Side-chain substitutions in a minibinder against an OmpA family protein

A phenylalanine near the end of the target chain joins a cluster of methionines to form a hydrophobic patch, close to a strand whose backbone is open to pairing. The target is an OmpA family protein from Cytophagales, and the binder is a 79-residue minibinder.

Target sequence: MLGRATEEPQTVNRRVLLRKVAIGEVSALRHVFFDFGKATLQEASFEELNMMVTMMKQNQTMQVEIGGHTDDVGSDTFNKKLSQQRADAVRAYLTNNGITGRRIKSIGYGEERPIVSNDDESGGREINRRVEFKVIAK

Starting binder: MKITVNEDEAVITITATKDEAKFLDDILDFPPGERYTLFELIAAVKFNVKRRKVPPKFGEVIRQRLKKLQKLLNKELKQ

Folding the sequences together gives this model.
Amino acid sequence: MLGRATEEPQTVNRRVLLRKVAIGEVSALRHVFFDFGKATLQEASFEELNMMVTMMKQNQTMQVEIGGHTDDVGSDTFNKKLSQQRADAVRAYLTNNGITGRRIKSIGYGEERPIVSNDDESGGREINRRVEFKVIAK
Amino acid sequence: MKITVNEDEAVITITATKDEAKFLDDILDFPPGERYTLFELIAAVKFNVKRRKVPPKFGEVIRQRLKKLQKLLNKELKQ
Repeated sequence: MLGRATEEPQTVNRRVLLRKVAIGEVSALRHVFFDFGKATLQEASFEELNMMVTMMKQNQTMQVEIGGHTDDVGSDTFNKKLSQQRADAVRAYLTNNGITGRRIKSIGYGEERPIVSNDDESGGREINRRVEFKVIAK
Repeated sequence: MKITVNEDEAVITITATKDEAKFLDDILDFPPGERYTLFELIAAVKFNVKRRKVPPKFGEVIRQRLKKLQKLLNKELKQ
């Protein structure tokens, strides 16, 4: 049924609750992707990494830590190494695109810092498989 | 579509028609109810408008609203 011209269209509100990008705060790099079990960056990652490059070029005193994280599949040792390699790959992308390496720490946390239960059927393992940046200076 | 910013409550409200809302969850590909940075929000919009099959008219509206979000992020980073 067509609505009447004098009625407001029905609308839906989506609320996004914010955290500041401030010292000590973490942002997820949700669209940075790696090949399975590897630290090779997929090309789909480059747009978000370029956004980070632009942000850091526009804020030349900004320093960040890149944190790599895994789910609970595999050994702790394997996951610590993989997450470190992934964080290093992100750091290398940023330095290759003109960000001074002293501004970027890269740390692999393995599976030590889940943000949801890995057993959560809503995709907990996928949520924990992530790369983040934390602002350590501005 | 309308984006309303309440800085005091740290909330962005996206007001969308039912047709627009069909694609909003695909664009904001993170769980509701958690807190997100402006970087995360802008990144999600940029990634998903390009890579999901979002109707072009909706994508154009969103891209014009990105200018406002980018200005807010820049303001936040300079504080």

Binder F39, in helix 2, sits in that patch against target L29, M51, M52, M55 and F133. The binder's second strand pairs with the target stretch from V12 to L18, while helix 1, helix 3 and the loop before helix 2 add further contacts.

All structures and outcomes here are computed rather than measured, with each change in binding reflecting how a model judges the variant's interface. Each step alters the template, meaning the best design so far, and is compared with it. Substitutions always refer to the binder.

1. All told, the K67R variant is predicted to bind the target about as well as the template. Neither lysine nor arginine makes a lasting target contact from this position in helix 3, and the positive charge is preserved, so the interface has little reason to respond. The template keeps K67.

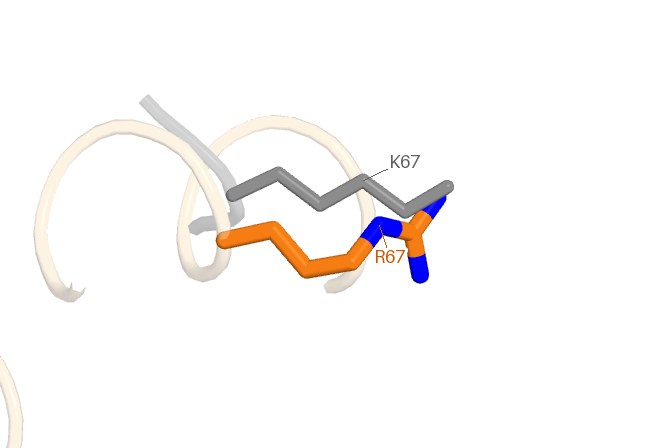
K67R, with the old side chain in gray and the new in orange; target residues, blue in close-ups, are too distant to be drawn here. Throughout, dashed lines are the polar contacts of just the one model drawn; the description keeps to bonds found in a majority of the models.

2. Together, R35V, Y36W and L77K probably impair binding severely, according to the model, and are dropped. In the loop, V35 loses arginine's contacts with target L18, and W36 no longer rests on target R30. In helix 3, K77 gives up leucine's contacts with target V21, M55, N59 and M62, a mostly nonpolar surface that plausibly suits a charge poorly. This step cannot apportion the damage among the three.

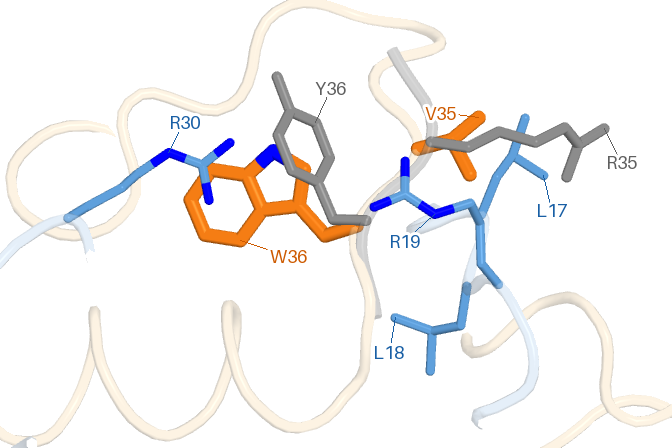
R35V and Y36W beside target L17, L18, R19 and R30.

3. Predicted affinity after I14F stands about level with that of the template. The strand pairing nevertheless slips by two residues: position 14 bonds to the backbone of target V12 instead of R14, and binder D8 replaces A10 opposite target L18. Binder E9 gains a salt bridge to target R15. One pairing seems to compensate for the other, and I14 stays.

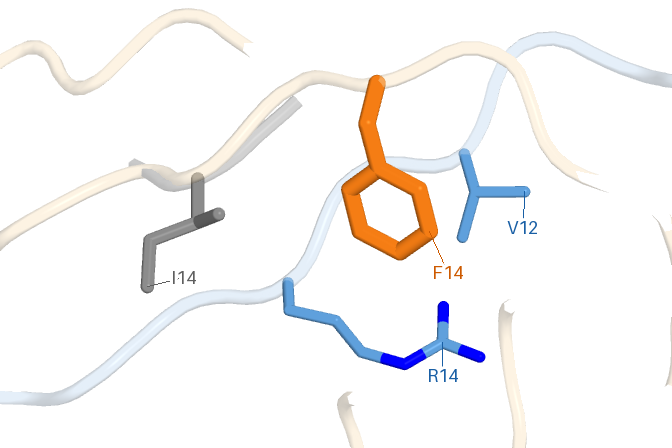
I14F near target V12 and R14, with the old binder laid onto the new pose.

4. The A16L variant is expected to bind much as the template does. Position 16, in strand 2, hydrogen-bonds to target V12 through its backbone, which either residue can do. The larger side chain finds no new partner, binder L24 loses contact with target R14, and the substitution is not kept.

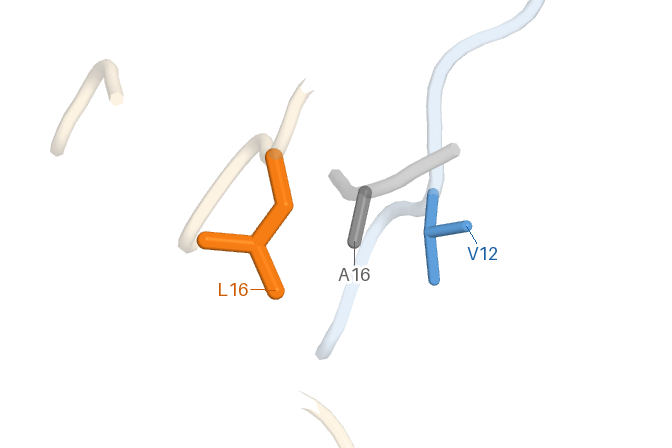
A16L next to target V12.

5. E34L, Y36D and E76F probably weaken binding greatly, as modelled, and are discarded. In the template, E34 only grazes target L17, Y36 lies against target R30, and E76 contacts target K20 and the backbone of V21. The variant cannot be placed reliably on the target, so there are no new contacts to interpret. Losing the ring at position 36 is one possible cause among several.

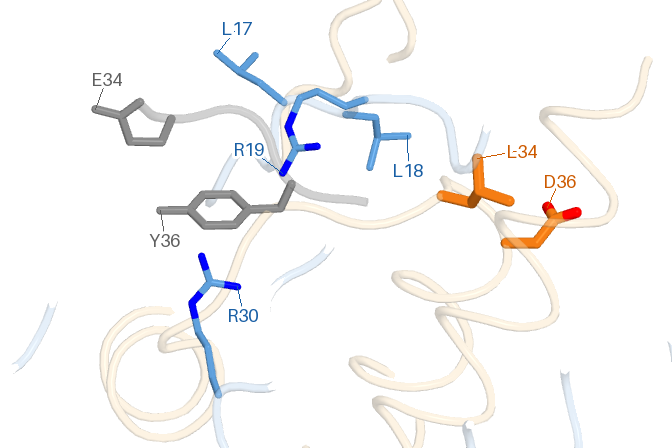
Y36D and E34L near target L17, L18, R19 and R30, with the variant laid onto the earlier design's pose.

6. Computed affinity after L77E falls far below that of the template. Glutamate still reaches target N59 and M62 and even forms a salt bridge with target K138, but it leaves target V21 and M55. Binder L73 also comes away from target V21. The ion pair apparently cannot repay the lost hydrophobic packing, a reading that fits the lysine in step 2 as well. L77 stays.

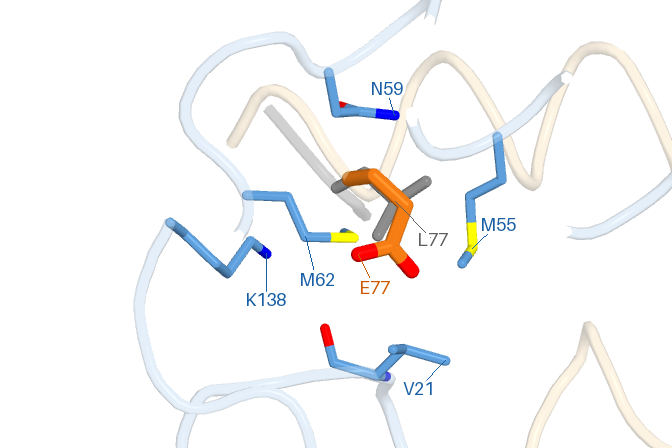
L77E among target V21, M55, N59, M62 and K138.

7. Overall, the E76W variant shows no clear change in predicted binding. Tryptophan gives up glutamate's hydrogen bond to the backbone of target V21, retains the contacts with target K20 and K138, and adds packing against target L18. This helix 3 position seems able to trade a polar contact for a nonpolar one. The template is unchanged.

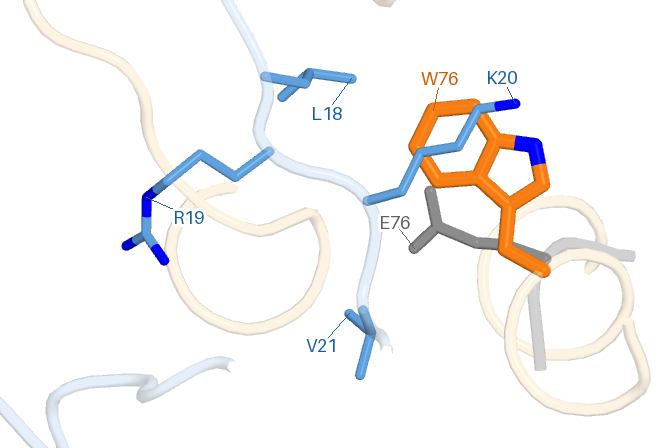
E76W beside target L18, R19, K20 and V21.

8. In the model, T37W probably impairs binding severely. Threonine fits against target R19 and V21 and hydrogen-bonds to target S27; tryptophan does the same and also reaches target K20, M55, F133 and V135. However, binder E40 loses its salt bridge to target R19 and its contacts with target S27 and A28. The bulky ring appears to disrupt a polar network worth more than the added packing, so T37 stays.

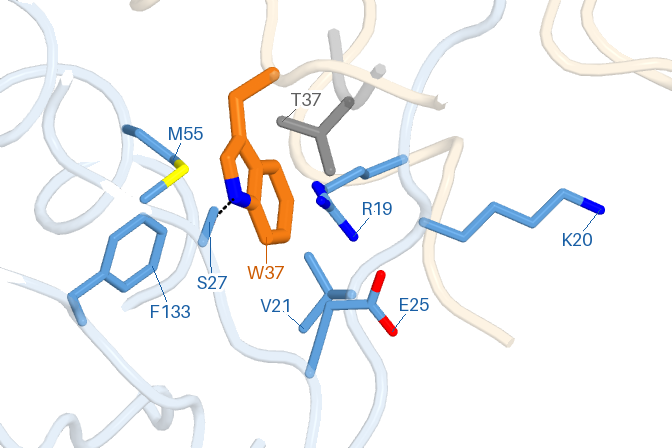
T37W with target R19, K20, V21, S27, M55 and F133.

9. Predicted affinity after R35W stands below that of the template. Tryptophan still lies along target L17, L18 and R19, but lacks arginine's hydrogen bond to the L18 backbone. That bond need not be the cause, since this loop position may simply suit a flexible, positively charged side chain better than a rigid ring. The substitution is set aside.

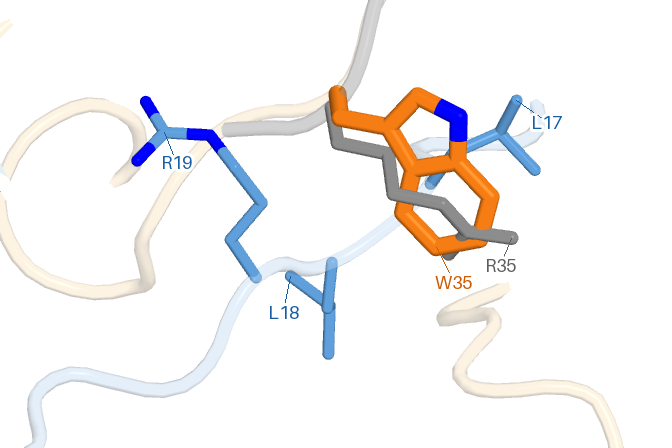
R35W against target L17, L18 and R19.

10. All told, the variant with L24V, L38Y and A43L is predicted to bind far more weakly, and is dropped. Each position keeps its target partners: R14 for 24, L18 for 38, and E48 and M51 for 43. The losses fall on neighbours, as binder F39 parts from target E48 and M51, and binder L28 from target R14. Extra bulk in helix 2 may shift F39, though no substitution is tested alone.

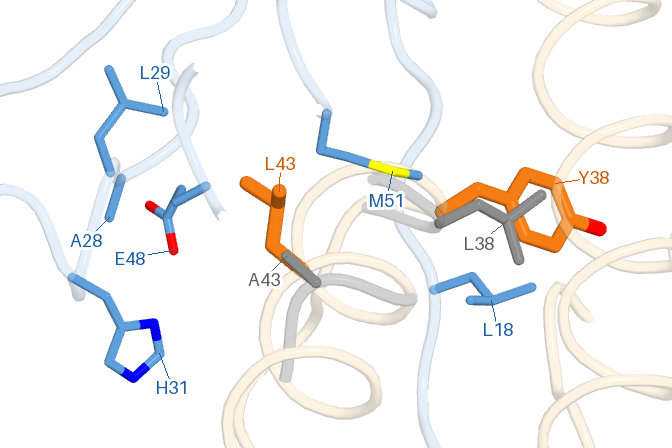
A43L and L38Y with target L18, A28, L29, H31, E48 and M51.

11. A44G probably improves binding, by the model's estimate, and enters the template. Alanine and glycine alike only brush target H31 from helix 2. Binder L41 gains contact with target V16, but it also does so in steps 6, 7 and 8 without a net benefit. Removing a methyl group might let the helix settle differently, yet the contacts do not explain the gain.

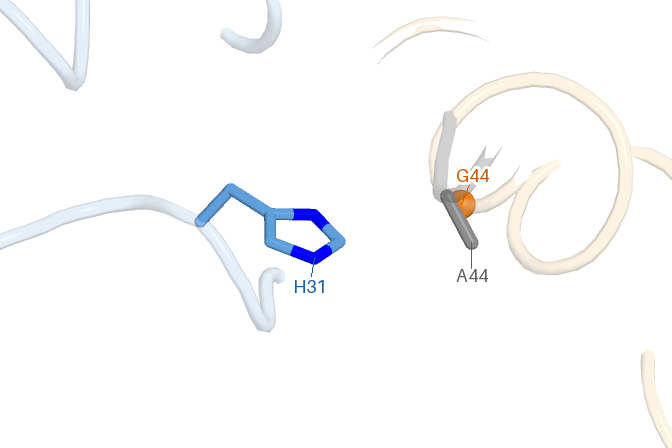
A44G near target H31.

12. Expected affinity after R35W, I42K and F47Y lies far below that of the new template, and all three are rejected. The original residues touch target L17 to R19, M51, and H31 and F33, respectively; the variant yields no dependable bound arrangement. R35W is already unfavorable alone, and a lysine charge beside nonpolar target M51 could add to the cost.

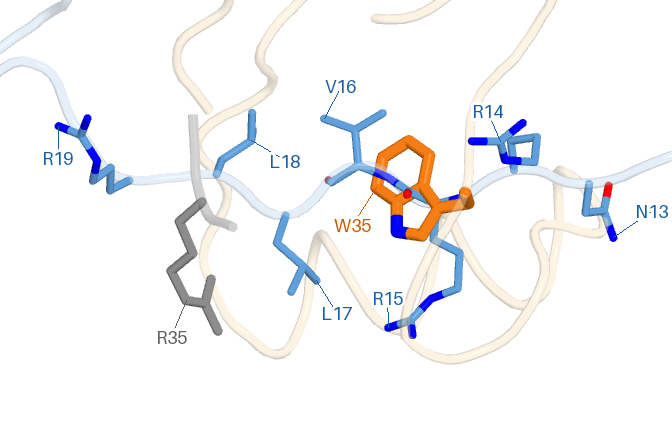
R35W along target N13 to R19, with the variant laid onto the earlier design's pose.

13. On balance, the T17E variant is modelled to bind about as strongly as the template. Threonine, in the loop after strand 2, only skims target Q10 and T11. Glutamate rests against target T11, but binder T15 loses its own contact there, while binder L24 picks up target V12. These small shifts appear to cancel, and T17 stays.

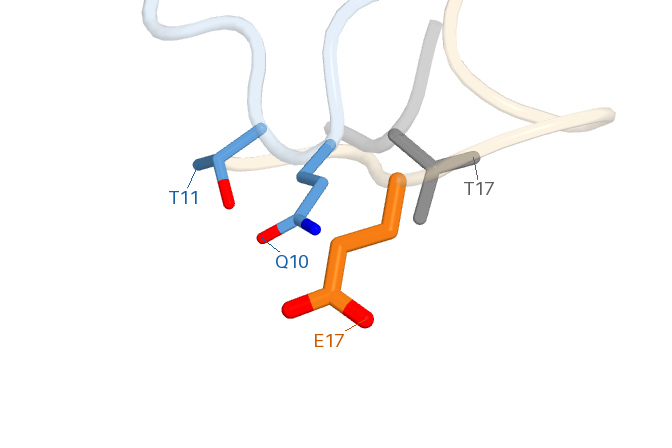
T17E beside target Q10 and T11.

14. I14M, R35K and Y36F together probably strengthen binding, as computed, and all are carried forward. With M14 the strand slips as in step 3, pairing binder D8 with target L18 and bringing binder E9 into a salt bridge with target R15. K35 keeps the packing along target L17 to R19 without arginine's bond to the L18 backbone, so that bond looks dispensable. F36 still rests on target R30 without tyrosine's hydroxyl. No one substitution can take the credit, and the strand shift brought no gain with I14F.

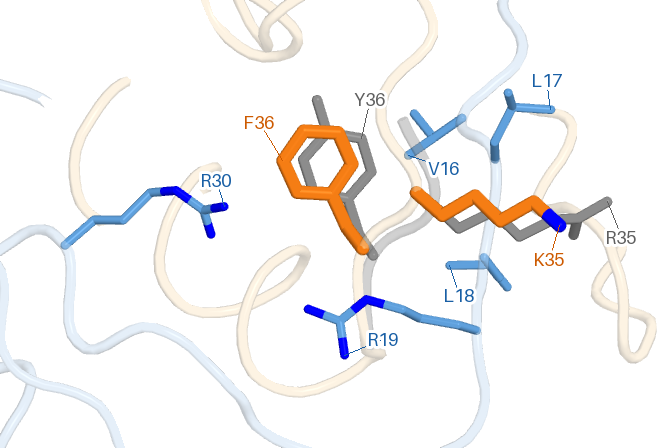
Y36F and R35K with target V16, L17, L18, R19 and R30.

15. Predicted affinity after K18A, I42L and Q79Y stands below that of the updated template. A18 gains a backbone pairing with target Q10 where lysine had no stable contact, and Y79 reaches target L18 and K20 where glutamine only grazed target K138. Against this, L42 nearly loses target M51, and the strand returns toward its starting alignment. Those changes may outweigh the additions, and none of the substitutions is kept.

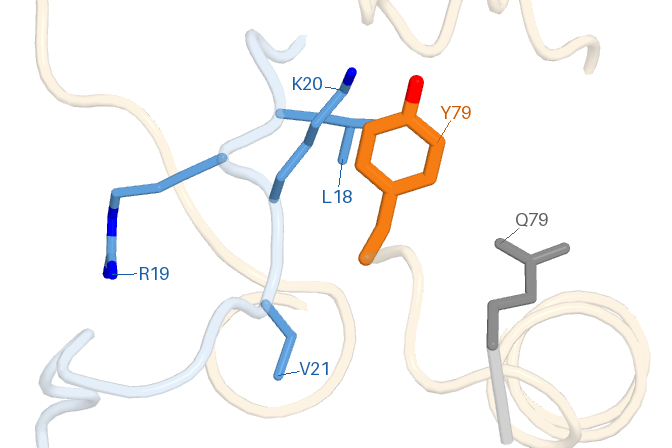
Q79Y near target L18, R19, K20 and V21, with the old binder laid onto the new pose.

16. All told, the E9H variant is expected to bind much like the template. Histidine gives up the salt bridge with target R15 but still lies against that residue and also touches target L17. The charge pair on strand 2 therefore seems replaceable by packing. The template retains E9.

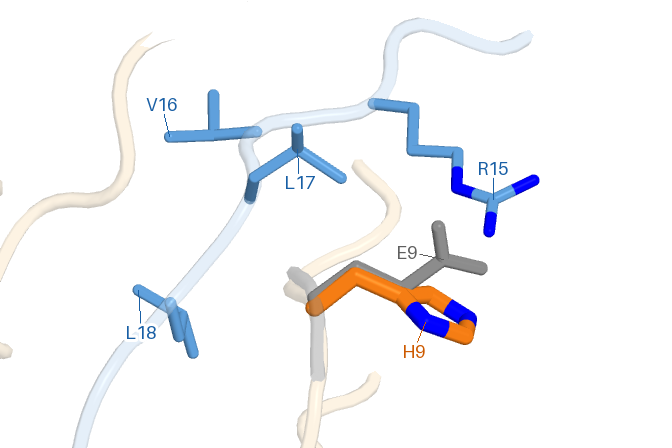
E9H alongside target R15, V16, L17 and L18.

17. The prediction for A16S is that it probably impairs binding. The backbone pairing with target Q10 survives, but serine loses alanine's packing against target V12. A polar hydroxyl is plausibly a poor neighbour for valine, consistent with the tolerance of nonpolar leucine in step 4, although the strand was aligned differently there. A16 stays.

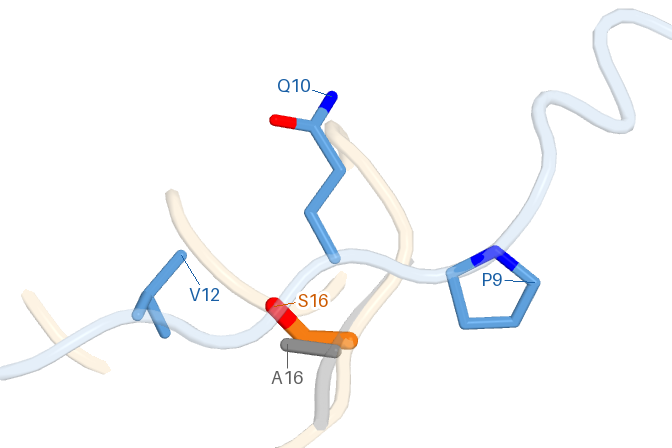
A16S with target P9, Q10 and V12.

18. Modelled affinity after F47K stands roughly level with that of the template. Lysine keeps phenylalanine's contact with target H31 but loses target F33. Meanwhile, binder L73 gains target M55, and binder K78 hydrogen-bonds to target Q58 and N59. Either the aromatic contact contributes little or these gains offset its loss. The substitution is not adopted.

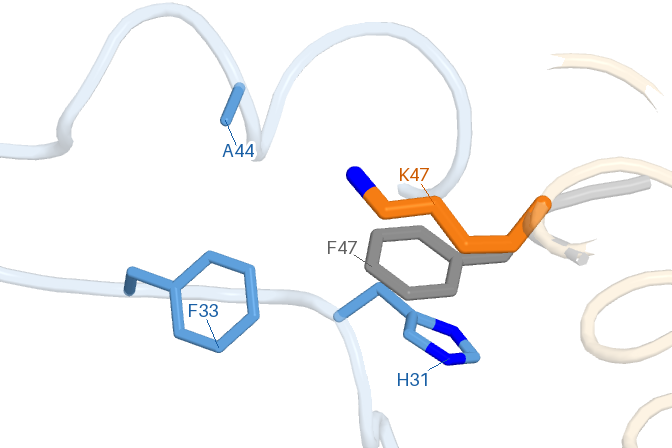
F47K near target H31, F33 and A44.

The best design overall is the template from step 14, which carries I14M, R35K, Y36F and A44G. Its interface is modelled with confidence, and it is predicted to bind more strongly than the starting design.

Final binder: MKITVNEDEAVITMTATKDEAKFLDDILDFPPGEKFTLFELIAGVKFNVKRRKVPPKFGEVIRQRLKKLQKLLNKELKQ

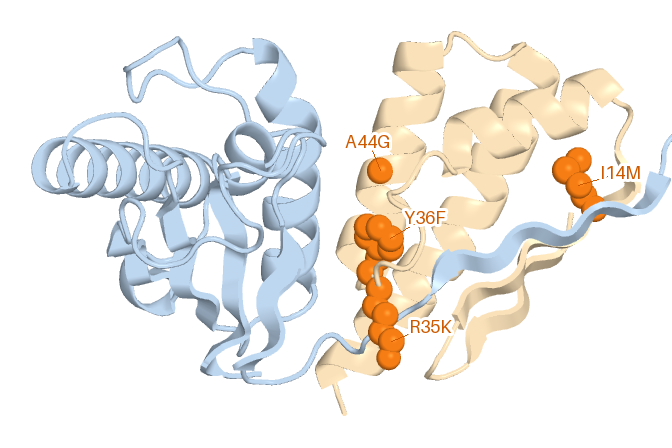
The whole final complex, with the target in pale blue, the binder in pale orange and the side chains that differ from the start as orange spheres.

For this target, the predictions favor a binder that combines strand pairing with well-fitted hydrophobic contacts. Binder residues 8 to 16 pair with the target backbone from L18 to Q10, tolerating some variety at positions 9 and 14 but preferring a nonpolar residue at 16. Binder F39, never itself substituted, fills the patch around target F133, flanked by I42 and A43. Position 77 favors a hydrophobic side chain such as leucine against target V21 and M55, and position 44 does better with glycine than alanine.

In the binder's loop, the favored pattern is a flexible, positive side chain at 35, phenylalanine or tyrosine at 36 against target R30, and a compact residue at 37 that leaves binder E40 free to bridge target R19 and R30. Positions 17, 47, 67 and 76 each accept a substitution with little predicted effect. The choices to avoid are a charge at 77, tryptophan at 35 or 37 and serine at 16, along with, less certainly, a charge at 42 or added bulk at 38 and 43. Above all, the predictions favor preserving the existing fit over adding contacts that displace a well-placed neighbour.